Client: What is the target, and where is the binding site?

Consultant: It is a DUF1493 family protein from Enterobacterales. The site combines acidic helical surfaces with neighboring loops that offer backbone groups and nonpolar side chains.

Client: Here is the target sequence: MSEKLEKEALAFVQAELSAKLQIDSSLTTGDRVTVIEDVYEMIEKYSVRFGVDCTTINWRKYYPRPGIPIIPNFLLPERLKTDHHEPAPLTIRMLVESAKAGRWLYD

And the starting minibinder: MDRIKRRFDRLFDLLYRYNRRNARRGRQLEYVRNRLYNARRNASDRNAVRRARKSARYFFRRRGFFPRRFAGRIDYLIRRFLQYPSR

Predicted starting complex, target first:
């Protein structure tokens, strides 16, 4: 049962990102790093296709903001502040588990 | 000999070197490059071509990620690369 959902989700993501992926491939870490604009568009379609509430996704967790090299972070407004953490993994398995739940599980 | 492909490859080599100290950005650049190649191989799929060009355009708009001197040439060369796929 979940194997069918895994296969369907994997095929969907591979088509949307034009990439060869595996269930545990991360879109933010490792060899299969992608770009946020494509992932954002994919997630919007995934939400509709798999019936998943994705409104709670914390995108800065997965795509930390880069710094402005000449301005120290404490002098920047909050919307411009650099994130200092490493990207969290964003895997196809996370999409499958959230599809089972009908809502995003990882924030 | 495919001059557009060779110019495209050289451009990406320069962009990789510019980002040699940022492995994540280098991998994102590889993703964009691969998406553009996939679209070129499937050029009859106009939606795939459109999406690949849109993805590249958004990625290269980011200030400070790539040398500004390449901005116009990046867009031009990507457009030509997708317009005249290899036969």
């Amino acid at each position: 049962m979940s194997e069918k959902l895994e296969k369907e989700a994997l095929a969907f993501v591979q088509a949307e990102l034009s990439a060869k992926l595996q269930i545990d491939s991360s879109l933010t870490t490792g060899d299969r790093v992608t770009v946020i604009e494509d992932v954002y568009e994919m997630i919007e379609k995934y939400s509709v296709r798999f019936g998943v509430d994705c409104t709670t996704i914390n995108w800065r967790k997965y795509y930390p903001r880069p710094g402005i090299p000449i301005i120290p972070n404490f002098l920047l407004p909050e919307r411009l502040k650099t994130d200092h953490h490493e990207p969290a993994p964003l895997t196809i398995r996370m999409l499958v588990e959230s599809a089972k739940a009908g809502r995003w599980l990882y924030d | 000999m495919d001059r557009i492909k060779r110019r495209f490859d050289r451009l990406f080599d320069l962009l990789y070197r510019y980002n040699r100290r940022n492995a994540r950005r280098g991998r994102q650049l590889e993703y964009v490059r691969n998406r553009l190649y996939n679209a070129r191989r499937n050029a009859s799929d106009r939606n795939a071509v459109r999406r690949a060009r849109k993805s590249a355009r958004y990625f290269f708009r980011r200030r400070g990620f790539f040398p500004r001197r390449f901005a116009g040439r990046i867009d031009y060369l990507i457009r030509r690369f997708l317009q005249y796929p290899s036969r």

Consultant: That binder meets the site mainly through its second and third helices. Every structure and effect here is a computed prediction, with no lab measurement behind it.

Client: What does the binder edit Tyr16Ala do?

Consultant: It is expected to enhance affinity, so it joins the parent sequence. Neither side chain at this first-helix position holds a steady target contact. Elsewhere, binder Arg27 gains packing against target Gly30 and Asp31, while binder Gln28 and Phe59 lose theirs against target Val35. Any benefit seems indirect.

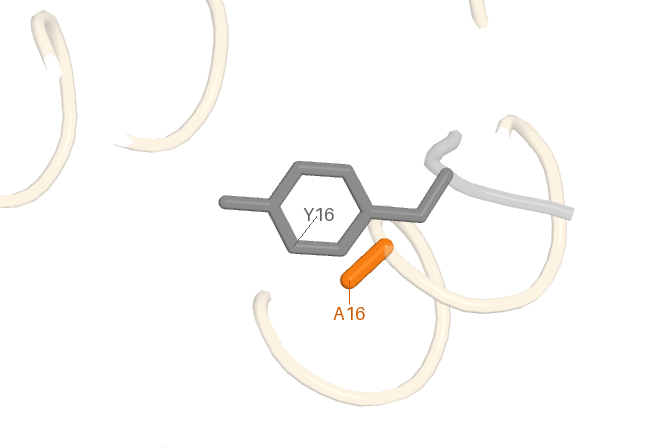
Tyr16Ala, with the old side chain gray and the new orange; target residues, blue in close-ups, are too distant to appear. Only one of the repeated predictions is pictured each time, with dashes for its possible hydrogen bonds; some don't hold up in repeat predictions, and the text doesn't count them.

Client: What about Arg24Gln with Ser86Ala?

Consultant: Predicted affinity decreases. Arg24, in the second helix, hydrogen-bonds to the backbone of target Thr28 and packs against target Val33 and Pro87; glutamine keeps no steady contact. Binder Arg27 also leaves target Gly30. Binder loop position 86 has no lasting contact either way.

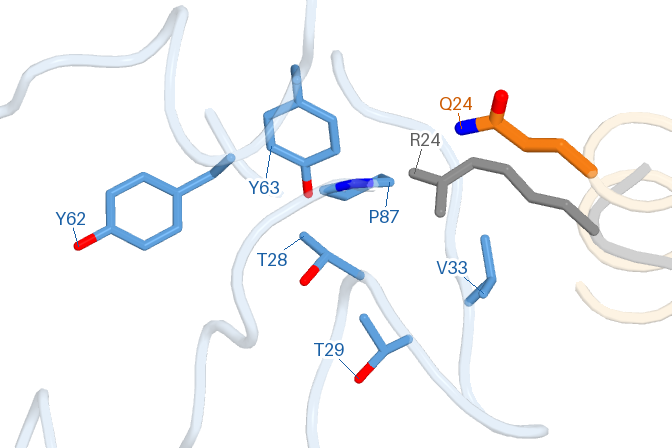
Arg24Gln near target Thr28, Val33 and Pro87.

Client: And Arg24Gln alone?

Consultant: This candidate is also expected to be a weaker binder than the parent sequence. Glutamine only grazes target Thr28, Val33 and Pro87, probably lacking arginine's reach.

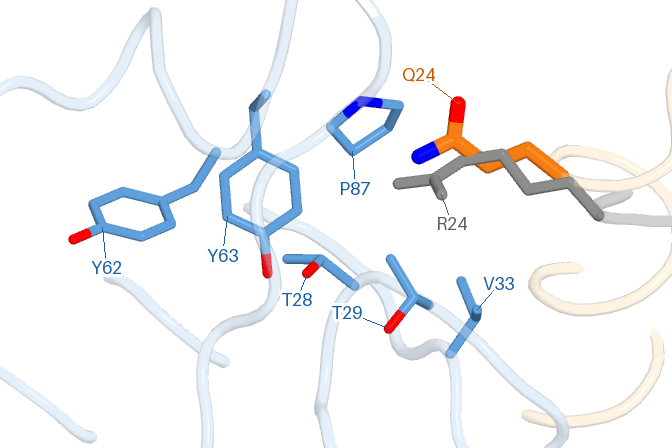
Arg24Gln with target Thr28, Val33 and Pro87.

Client: How does Ser55Leu fare?

Consultant: It is far less likely to bind, by the model. Ser55, in the third helix, hydrogen-bonds to target Asp38. With leucine, no reliable binding arrangement emerges, perhaps because a bulky nonpolar group crowds that carboxylate without bonding to it.

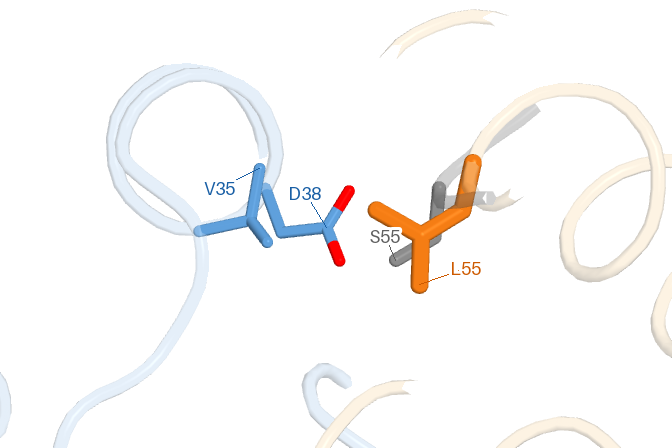
Ser55Leu laid onto the parent sequence's pose, beside target Val35 and Asp38.

Client: What happens with Asn38His?

Consultant: Predicted affinity decreases sharply. The binder's second-helix Asn38 hydrogen-bonds to both the backbone and side chain of target Ser18. Histidine merely rests against that serine, suggesting its ring cannot match the amide's bonding geometry.

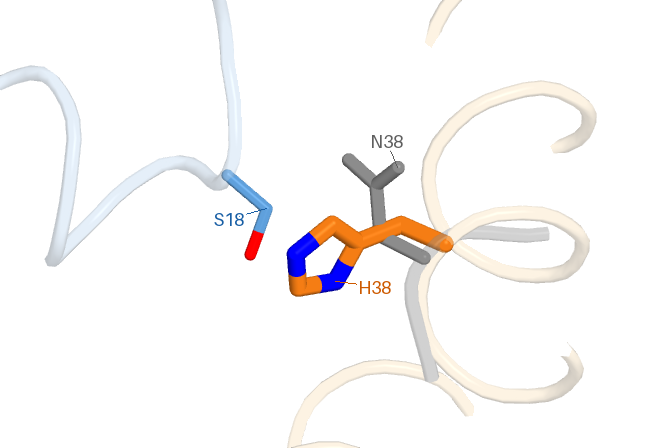
Asn38His beside target Ser18.

Client: And Arg27Lys together with Ser55Asn?

Consultant: The pair is predicted to destabilize the complex greatly. In the parent sequence, second-helix Arg27 bonds to the backbone of target Gly30 and packs against Gly30, Asp31 and Val33, while Ser55 bonds to target Asp38. This candidate cannot be placed confidently, and the pair alone cannot show which edit is responsible.

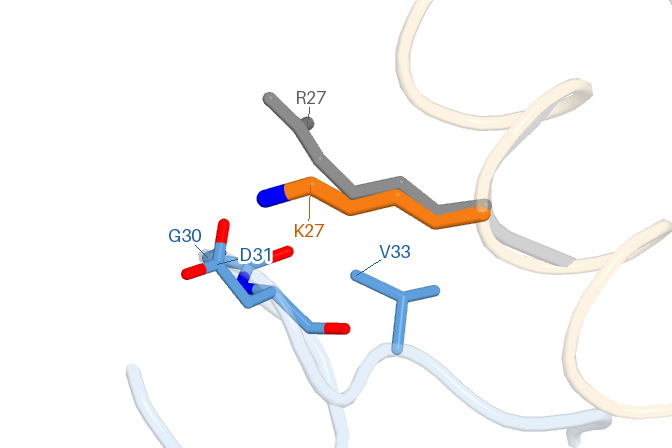
Arg27Lys laid onto the parent sequence's pose, near target Gly30, Asp31 and Val33.

Client: What does Ser55Asn do by itself?

Consultant: It is expected to reduce affinity severely, again without a dependable pose, so it could account for the pair's result. Asparagine is polar but, like leucine, larger than serine. The space beside target Asp38 may suit only a small hydrogen-bond donor.

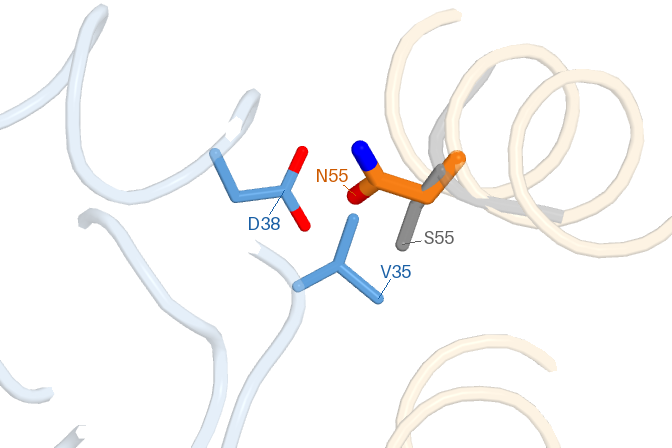
Ser55Asn laid onto the parent sequence's pose, beside target Val35 and Asp38.

Client: How about Tyr31Arg?

Consultant: That candidate is expected to be a much weaker binder. Second-helix Tyr31 packs against target Leu17, Thr34, Val35 and Asp38, and hydrogen-bonds to Asp38. With arginine the placement is uncertain; positive charge apparently cannot replace the ring's fit.

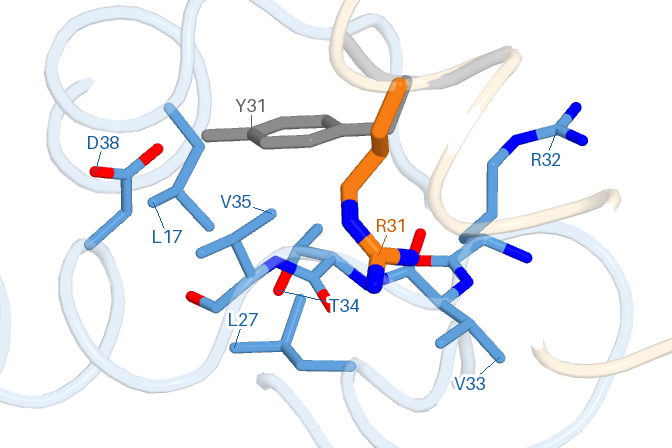
Tyr31Arg laid onto the parent sequence's pose, among target Leu17, Thr34, Val35 and Asp38.

Client: What is the effect of Arg35Lys?

Consultant: Predicted affinity decreases steeply. Arg35, in the second helix, bonds to the backbone of target Glu16, lies against target Leu17 and Ser18, and forms a salt bridge with target Asp38. Lysine keeps the charge but yields no trustworthy pose. Spanning those partners may require arginine's branched guanidinium group.

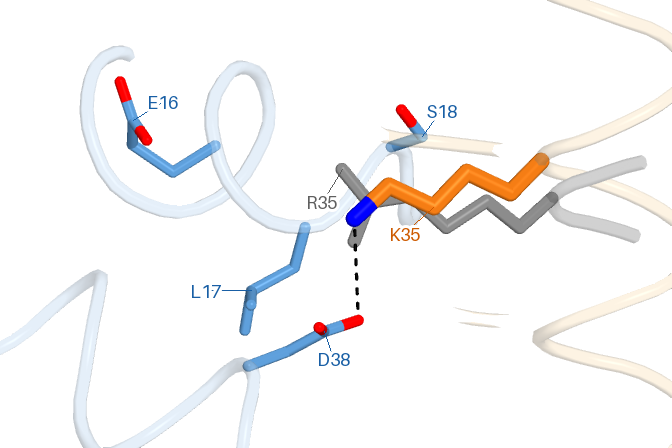
Arg35Lys near target Glu16, Leu17, Ser18 and Asp38.

Client: And Arg62Lys?

Consultant: Predicted affinity is essentially unchanged, and the parent sequence stays. Either residue at this loop position forms a salt bridge with target Glu37, so charge seems sufficient here. Binder Phe59 also regains packing against target Val35, without evident benefit.

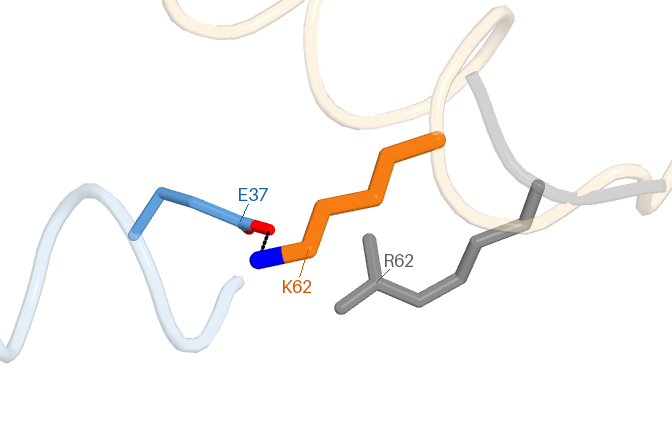
Arg62Lys beside target Glu37, with the old binder laid onto the new pose.

Client: What about Arg35Leu?

Consultant: By the model, it is much less likely to bind. Leucine can offer neither the hydrogen bond to target Glu16 nor the salt bridge to target Asp38, and no convincing pose appears. Together with lysine, this suggests that neither nonpolar bulk nor charge alone suffices.

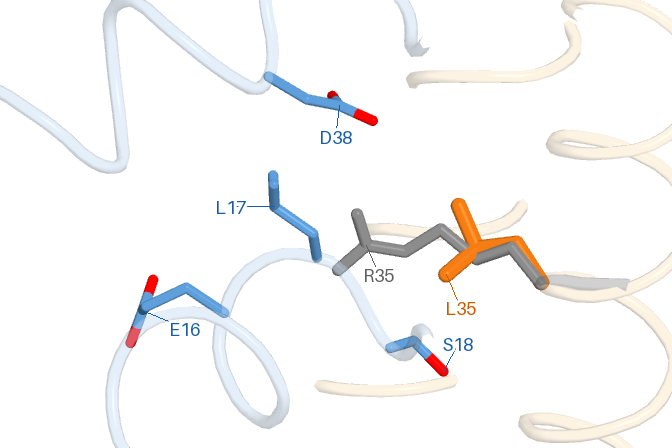
Arg35Leu laid onto the parent sequence's pose, near target Glu16, Leu17, Ser18 and Asp38.

Client: How do Arg24Gln and Ser55Asn fare together?

Consultant: They are predicted to destabilize the complex severely. The edits replace the binder's partners for target Thr28 and Asp38, and the docking becomes uncertain. Each is unfavorable alone, and Ser55Asn could explain a drop this large.

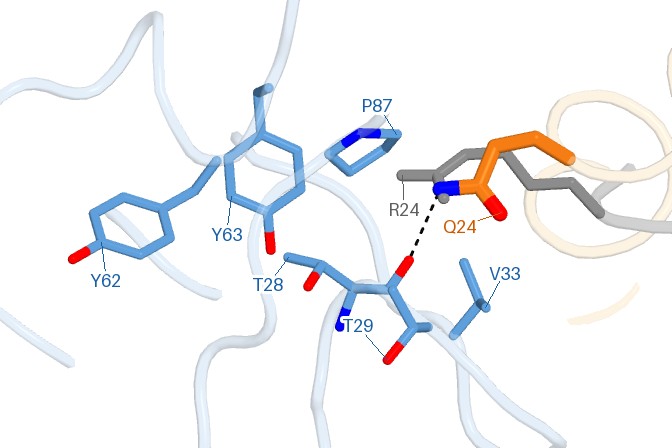
Arg24Gln with target Thr28, Val33 and Pro87 nearby.

Client: And Arg24Lys?

Consultant: It is expected to reduce affinity greatly. Lysine still packs against target Val33 but loses the Thr28 backbone bond and the Pro87 contact. Arginine's long, flat-ended shape seems to matter, though the contacts do not explain why lysine costs more than glutamine.

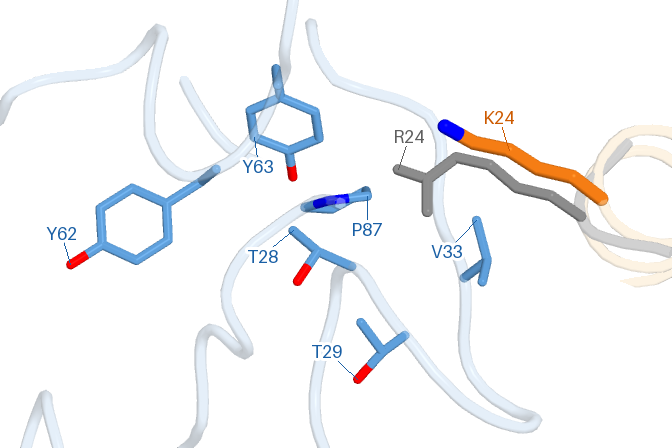
Arg24Lys near target Thr28, Val33 and Pro87.

Client: What does Tyr31Asn do?

Consultant: Predicted affinity decreases markedly, and the binder finds no well-defined placement. Asparagine is probably too short to cover target Leu17 and Val35 while reaching Asp38. Like arginine, it lacks the aromatic ring this spot appears to favor.

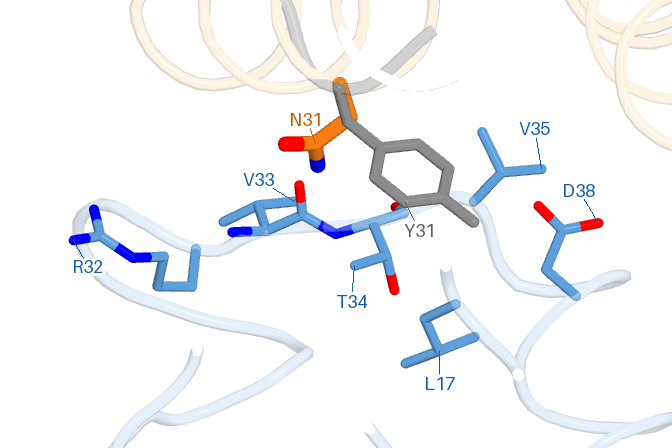
Tyr31Asn laid onto the parent sequence's pose, among target Leu17, Thr34, Val35 and Asp38.

Client: How about Arg27Lys with Tyr58Ala?

Consultant: This candidate is expected to be a stronger binder, and it becomes the parent sequence. Lys27 trades arginine's contacts with target Gly30 for a salt bridge with target Asp31, still packing against Asp31 and Val33. In the third helix, Ala58 touches target Glu37 as tyrosine does. The new charge pair may help, but neither edit is tested alone, so the credit cannot be divided.

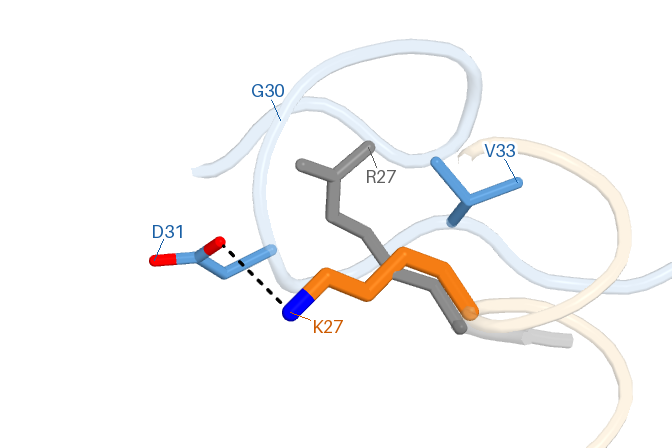
Arg27Lys near target Gly30, Asp31 and Val33.

Client: And Gln28Leu with Val32Asp?

Consultant: These second-helix edits are predicted to destabilize the complex strongly. Gln28 packs against target Val33 and bonds to the backbone of target Thr34, while Val32 only brushes target Val35. The candidate has no reliable pose. Leucine's side chain cannot make that bond, and aspartate brings negative charge toward an acidic site; either or both could be responsible.

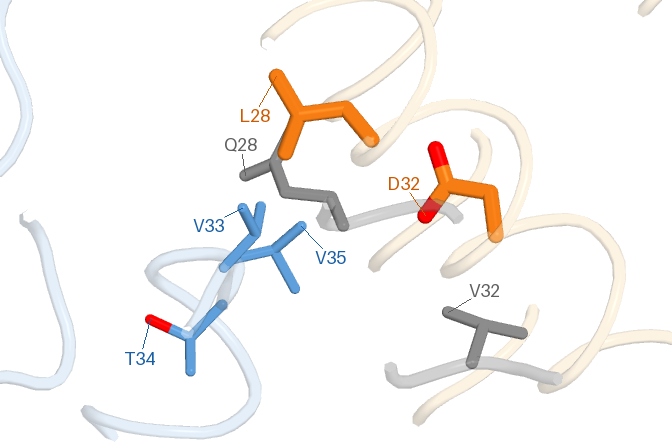
Gln28Leu and Val32Asp near target Val33, Thr34 and Val35.

Client: Which design comes out best overall?

Consultant: The one carrying Tyr16Ala, Arg27Lys and Tyr58Ala, which has a confidently modelled interface and higher predicted affinity than the start: MDRIKRRFDRLFDLLARYNRRNARRGKQLEYVRNRLYNARRNASDRNAVRRARKSARAFFRRRGFFPRRFAGRIDYLIRRFLQYPSR

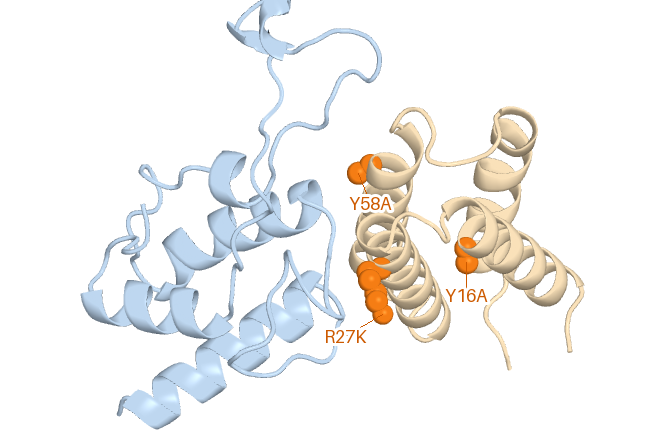
The final complex, with the target pale blue, the binder pale orange and side chains that differ from the start as orange spheres.

Client: So what does this target want from a binder?

Consultant: The predictions favor an aromatic donor, Tyr31, a guanidinium, Arg35, and a small hydroxyl, Ser55, all converging on target Asp38. They also favor Arg24 reaching the backbone of target Thr28 and the Asn38 amide pairing with target Ser18. Gln28 bonds to target Thr34, though its contribution is not isolated.

Positive side chains complement the other acids: binder Lys27 meets Asp31, Arg51 meets Glu16 and Glu41, Lys54 meets Glu41, and Arg61 and Arg62 meet Glu37. Lysine serves equally at binder position 62, and positions 16 and 58 accept alanine.

The predictions argue against enlarging Ser55, removing the Tyr31 ring, replacing Asn38 with histidine, combining Gln28Leu with Val32Asp, or treating lysine as interchangeable with arginine at binder positions 24 and 35.